# Nanobody substitutions against PqqD

The target is coenzyme PQQ synthesis protein D (PqqD) from Streptosporangiaceae: MAWRLPAHVTFTKTDTGAVLLDNRRGRYWQTNDTAAIVLDRILRHESVESAVADLCVRYPDSAEQITADVQDMLTKLAAAKLVIA

The starting nanobody, numbered sequentially along its chain, is: DVQLVESGGGLVQPGGSLRLSCAASESISSVRYLAWYRQGPGEQRELVAVIHKSGVEAYADSVKGRFTISRDNAKNMVYLLMSNLRPEDTAVYYCNRLGRDPWGQGTQVTVSS

All structures here are computed models, and the binding outcomes drawn from them are predictions, not measurements.

## R32→L/A58→W

How does the nanobody fare with R32→L in CDR1 and A58→W in CDR2?

Predicted binding is much weaker, so the starting design remains the baseline. There, R32 hydrogen-bonds to target Q71 and A58 rests against target A53. The variant has no reliable pose. Leucine cannot make that bond and tryptophan may be too bulky, but their effects cannot be separated.

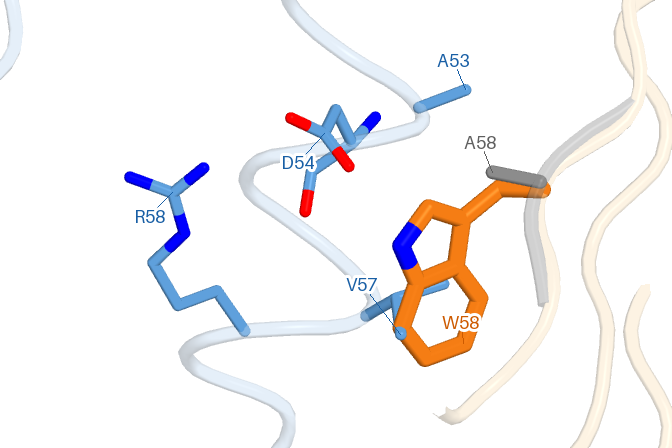
A58→W laid onto the baseline pose near target A53, D54 and V57, with the old side chain gray, the new one orange and target residues blue. The close-ups each come from a single predicted structure, whose polar contacts are dashed; only those that persist from model to model count as bonds in the text.

## V50→F/G99→K

What comes of V50→F in CDR2 with G99→K in CDR3?

The pair is predicted to be strongly deleterious. Binder V50 sits against target A53, while G99 has no steady contact. The variant's placement is uncertain, but phenylalanine could crowd the interface, and losing glycine could strain the loop.

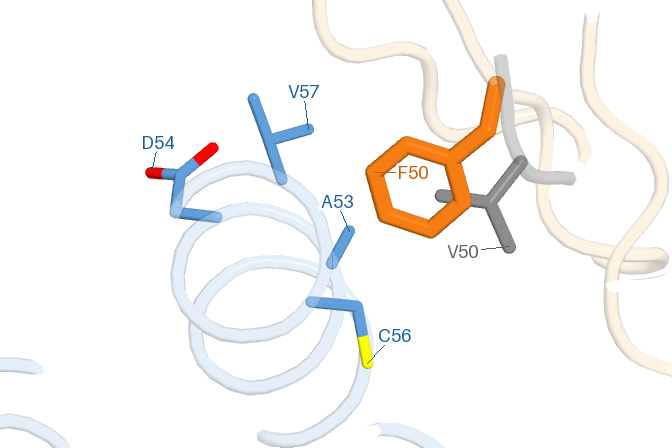
V50→F beside target A53, C56 and V57.

## Y33→D/L98→V

What happens with Y33→D in CDR1 and L98→V in CDR3?

Predicted affinity is lower. Baseline Y33 covers target V52, A53 and T67, and L98 meets target A63. No dependable pose emerges, although a charged aspartate and a shorter valine would plausibly cover this largely nonpolar surface less well.

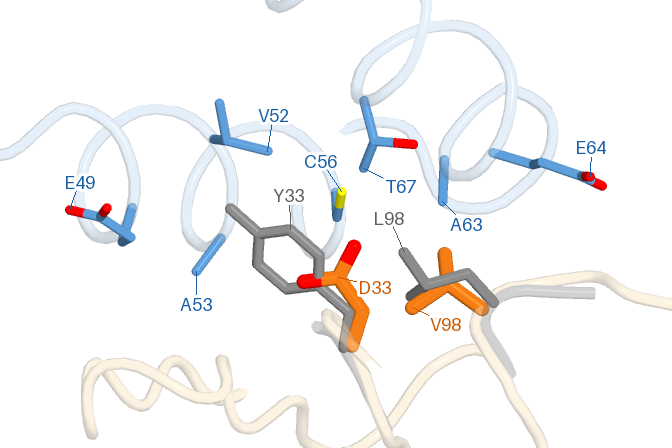
Y33→D/L98→V on the baseline pose near target V52, A53, A63 and T67.

## K53→V/G99→N

How does K53→V in CDR2 combine with G99→N?

This variant is a poorer predicted binder and cannot be placed with confidence. Neither original residue touches the target steadily, so contacts offer no explanation. Glycine's backbone freedom may matter, but it is not tested alone.

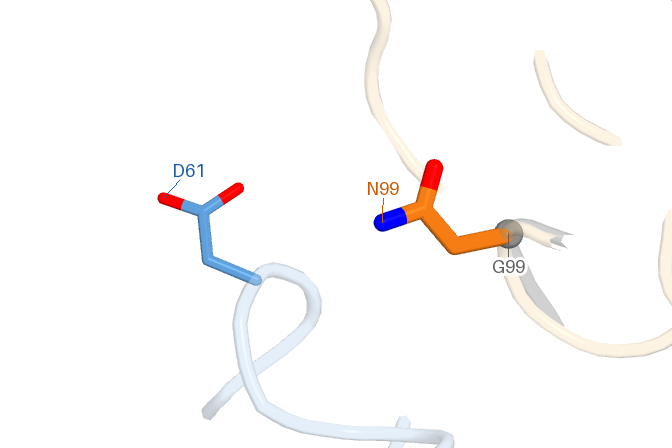
G99→N near target D61.

## H52→Y/A58→F

What do the CDR2 substitutions H52→Y and A58→F do?

They are predicted to be very harmful. Binder H52 lies against target E49, and A58 against target A53. The new pose is unresolved, but the larger rings may not fit where the partners approach closely.

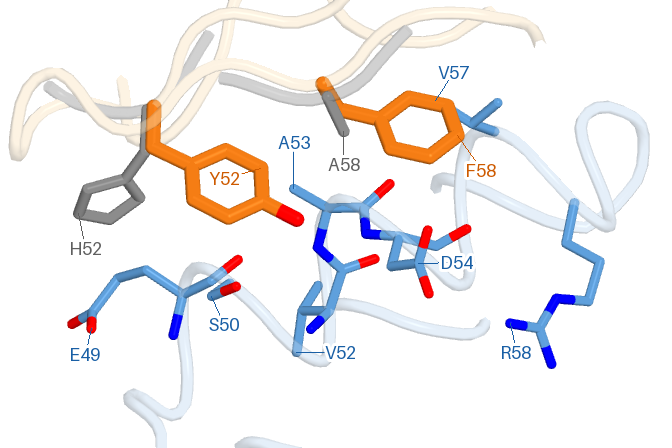
H52→Y/A58→F on the baseline pose near target E49, A53 and V57.

## Y59→T/L98→F

What follows from Y59→T in CDR2 with L98→F?

Predicted affinity falls sharply, and no trustworthy pose remains. Baseline Y59 only grazes target V57, whereas L98 packs against target A63. A rigid ring may suit that spot less than leucine, though either substitution could be responsible.

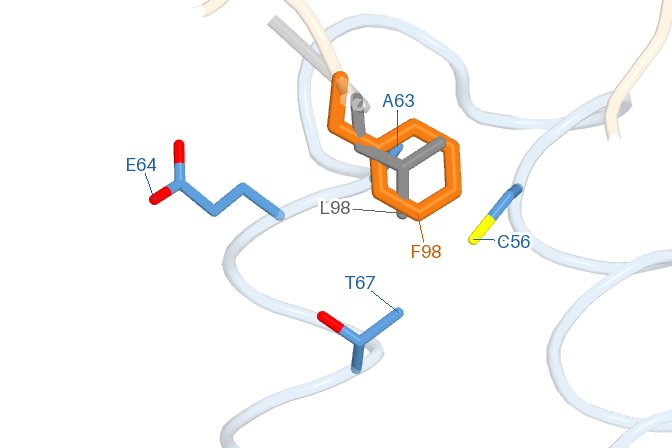
L98→F near target C56, A63, E64 and T67.

## A58→L/Y59→F

How do the neighboring substitutions A58→L and Y59→F fare?

The result is a far poorer predicted binder with an uncertain pose. Y59→F removes only a hydroxyl from a residue that brushes target V57. Leucine, like the earlier replacements for binder A58, adds bulk facing target A53, suggesting that space is limited.

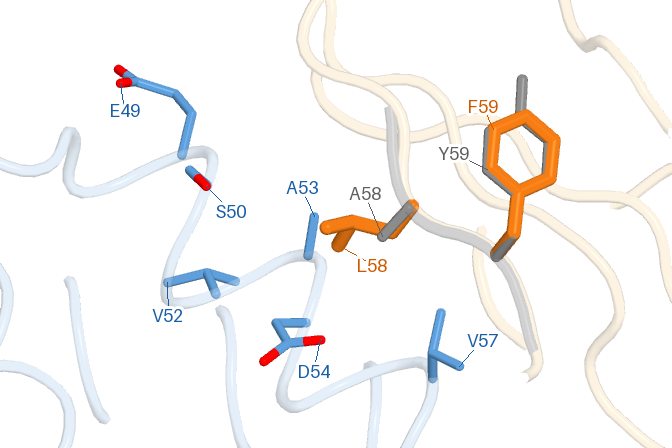
A58→L/Y59→F on the baseline pose near target A53, D54 and V57.

## V50→L

What does V50→L do by itself?

It is predicted to be highly deleterious. Binder V50 packs against target A53, while the leucine variant finds no convincing pose. Both side chains are hydrophobic, so size or branching is the likely issue, consistent with the phenylalanine variant.

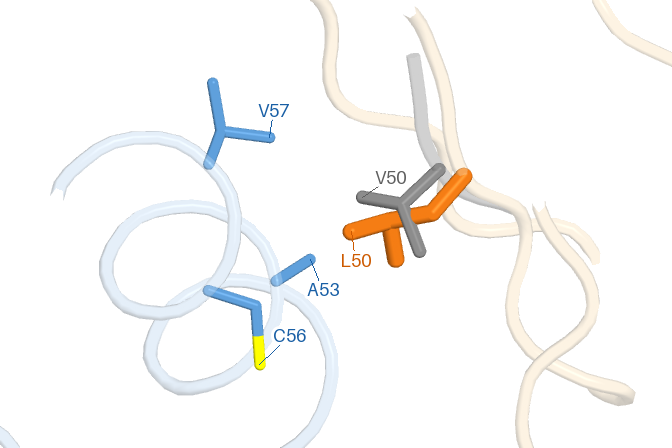
V50→L beside target A53, C56 and V57.

## Y33→F/S54→E

What is the effect of Y33→F with S54→E in CDR2?

Binding is predicted to be far weaker, with no reliable pose. Phenylalanine keeps the ring that meets target V52, A53 and T67 but lacks the hydroxyl. Binder S54 skims target E49, which could repel an incoming glutamate. Either change may contribute.

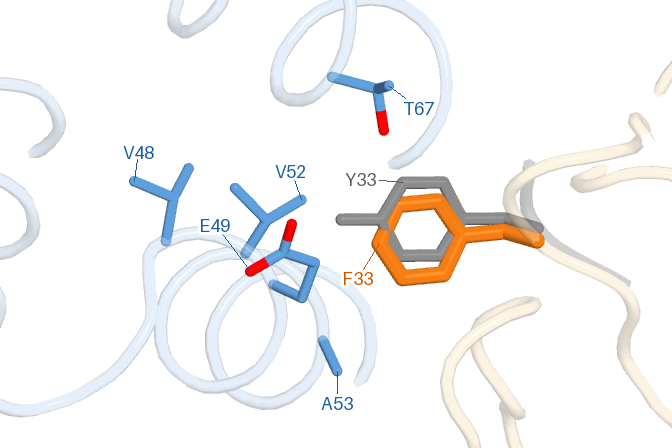
Y33→F near target E49, V52, A53 and T67.

## S54→L/R100→I

How does the nanobody respond to S54→L with R100→I in CDR3?

Predicted affinity is much lower, and the pose is undetermined. Baseline R100 packs against target E64 and forms a salt bridge with it, which isoleucine cannot do. That loss is a plausible cause, though leucine near target E49 may also cost something.

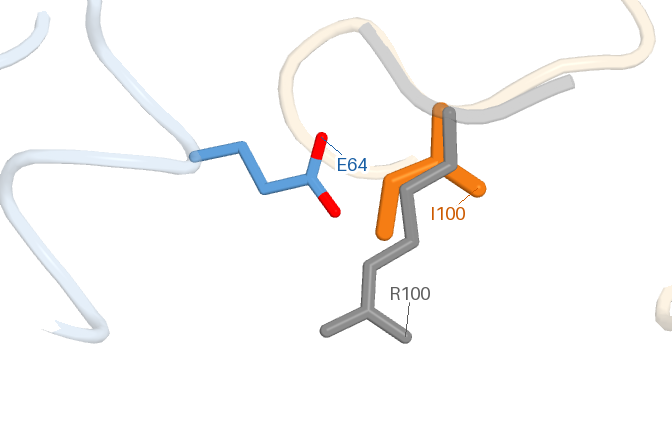
R100→I beside target E64.

## Y33→K/Y59→F

What results from Y33→K with Y59→F?

This combination is predicted to be severely harmful and yields no credible pose. Binder Y59 has little contact to lose at target V57. Flexible, charged lysine seems the likelier cause, replacing a ring that lies across target V52, A53 and T67.

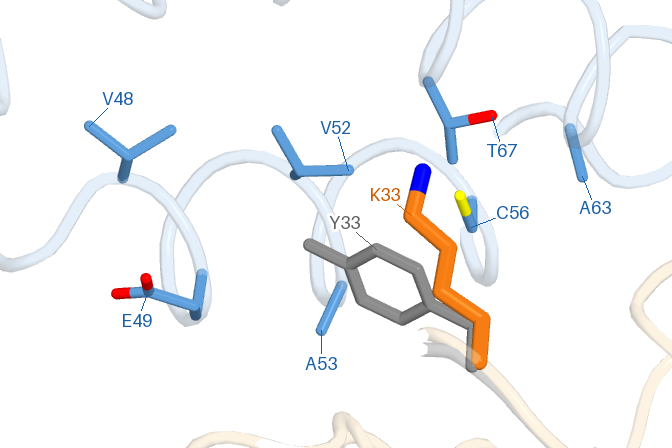
Y33→K on the baseline pose near target V52, A53 and T67.

## Y33→Q/L98→M

What about Y33→Q with L98→M?

The variant is a much poorer predicted binder, without a settled pose. Glutamine lacks tyrosine's flat face for target V52, A53 and T67, and methionine is more flexible than the leucine at target A63. Both could loosen the packing.

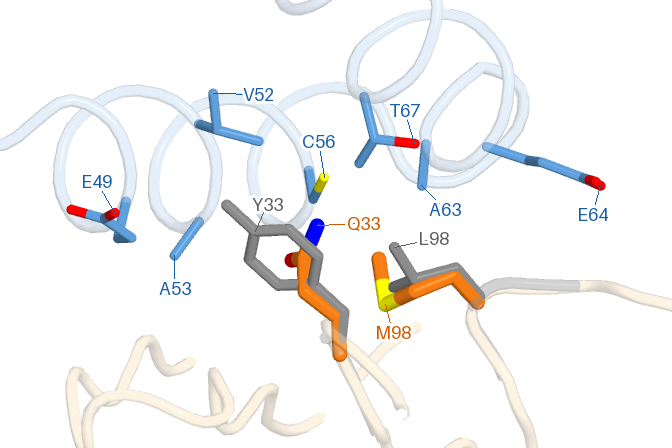
Y33→Q/L98→M on the baseline pose near target V52, A53, A63 and T67.

## R32→T/Y33→W

How do R32→T and Y33→W work together in CDR1?

They are predicted to be beneficial, and this variant becomes the baseline. Binder T32 gives up the hydrogen bond to target Q71 and has no steady contact, so that bond appears dispensable. W33 meets target V52, A53 and T67 as tyrosine did, while binder V50 and A58 gain packing against target V57. The broader ring may seat the nanobody better, but neither substitution is isolated.

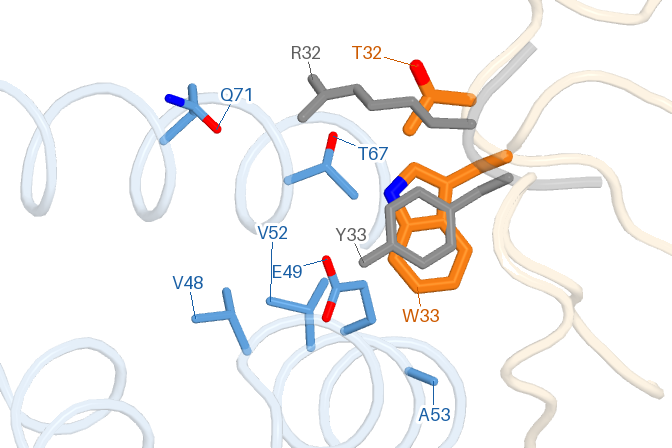
R32→T/Y33→W near target V52, A53, T67 and Q71.

## Y59→N

What does Y59→N do alone?

Predicted binding is stronger, and N59 joins T32 and W33 in the baseline. Like tyrosine, asparagine only brushes target V57, but binder L98 now also packs against target E64. The benefit may be indirect, since the local contacts do not explain it.

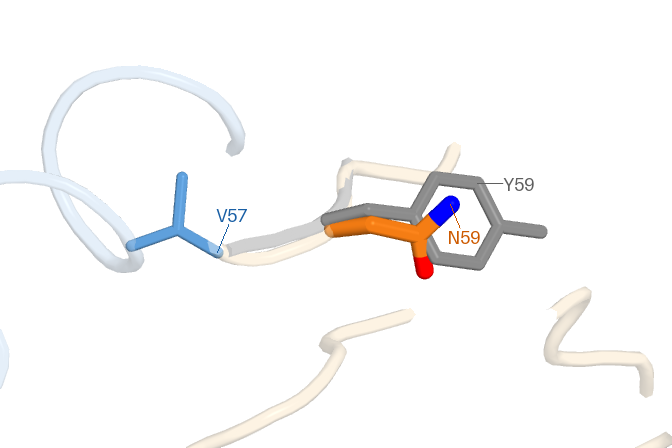
Y59→N near target V57.

## W33→N/V56→L

What happens with W33→N and the CDR2 substitution V56→L?

Predicted affinity drops steeply, so the baseline stands. W33 covers target V52, A53 and T67, and binder V56 rests on target E49 and S50. The variant's pose is unclear, but small, polar asparagine probably cannot replace the ring, and leucine may also fit differently.

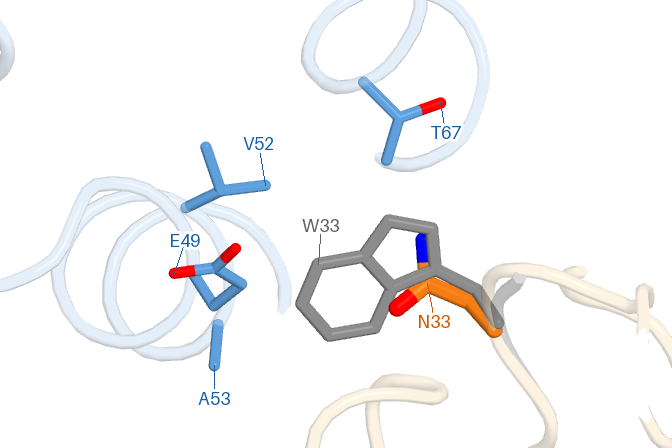
W33→N on the baseline pose near target E49, V52, A53 and T67.

## K53→V/S54→T

How does K53→V fare with S54→T?

The pair is predicted to be helpful, and both are kept. Binder V53 still lacks steady contact, and T54 skims target E49 as serine did, leaving the gain unexplained by contacts. Because K53→V is tolerated here, G99→N is the likelier cause of their earlier joint loss, although the baseline has since changed.

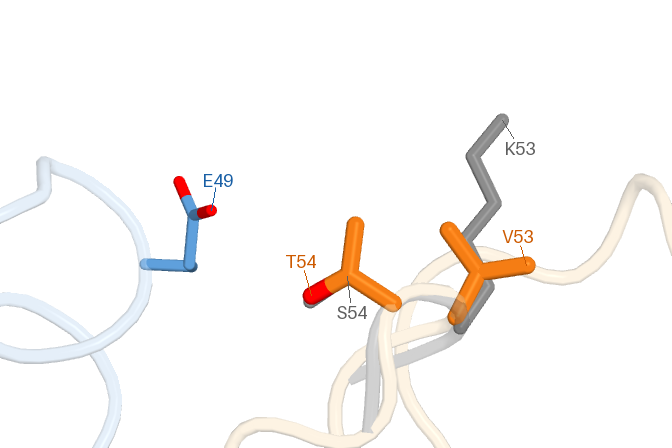
K53→V/S54→T near target E49.

## The best design

The best design carries R32→T/Y33→W/K53→V/S54→T/Y59→N: DVQLVESGGGLVQPGGSLRLSCAASESISSVTWLAWYRQGPGEQRELVAVIHVTGVEANADSVKGRFTISRDNAKNMVYLLMSNLRPEDTAVYYCNRLGRDPWGQGTQVTVSS

It is a far better predicted binder than the start, with a moderately confident modeled interface.

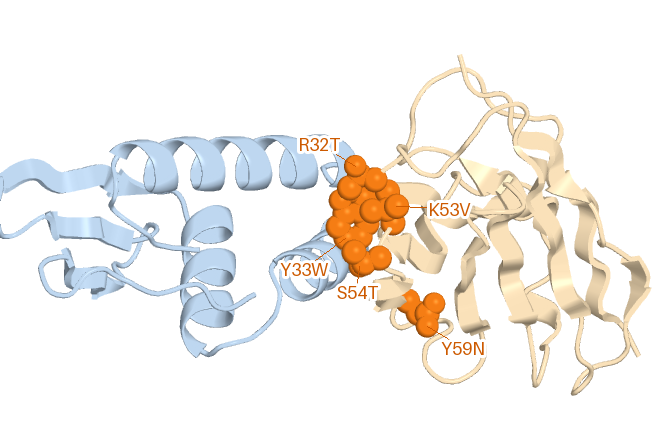
The final complex, with the target pale blue, the binder pale orange and side chains that differ from the start as orange spheres.

## What the predictions favor

The predictions favor close packing on the target's helical surface from E49 to T67. Binder position 33 appears to want a broad aromatic side chain, with tryptophan covering target E49, V52, A53 and T67. Compact binder V50 and A58 meet target A53 and V57, and V50 also reaches target C56.

Around this core, framework L47 packs against target V57 and P60, binder H52 against target E49, and binder V56 against target E49 and S50. In CDR3, hydrophobic L98 meets target A63 and E64, while positively charged R100 pairs with E64. At the binder's periphery, T32, V53, T54 and N59 are favored despite little direct contact.

The predictions argue against enlarging binder V50 or A58, putting a nonaromatic polar or charged residue at 33, and replacing L98, G99 or R100. Of these cautions, only V50→L rests on a single substitution, and the rest are inferred from pairs.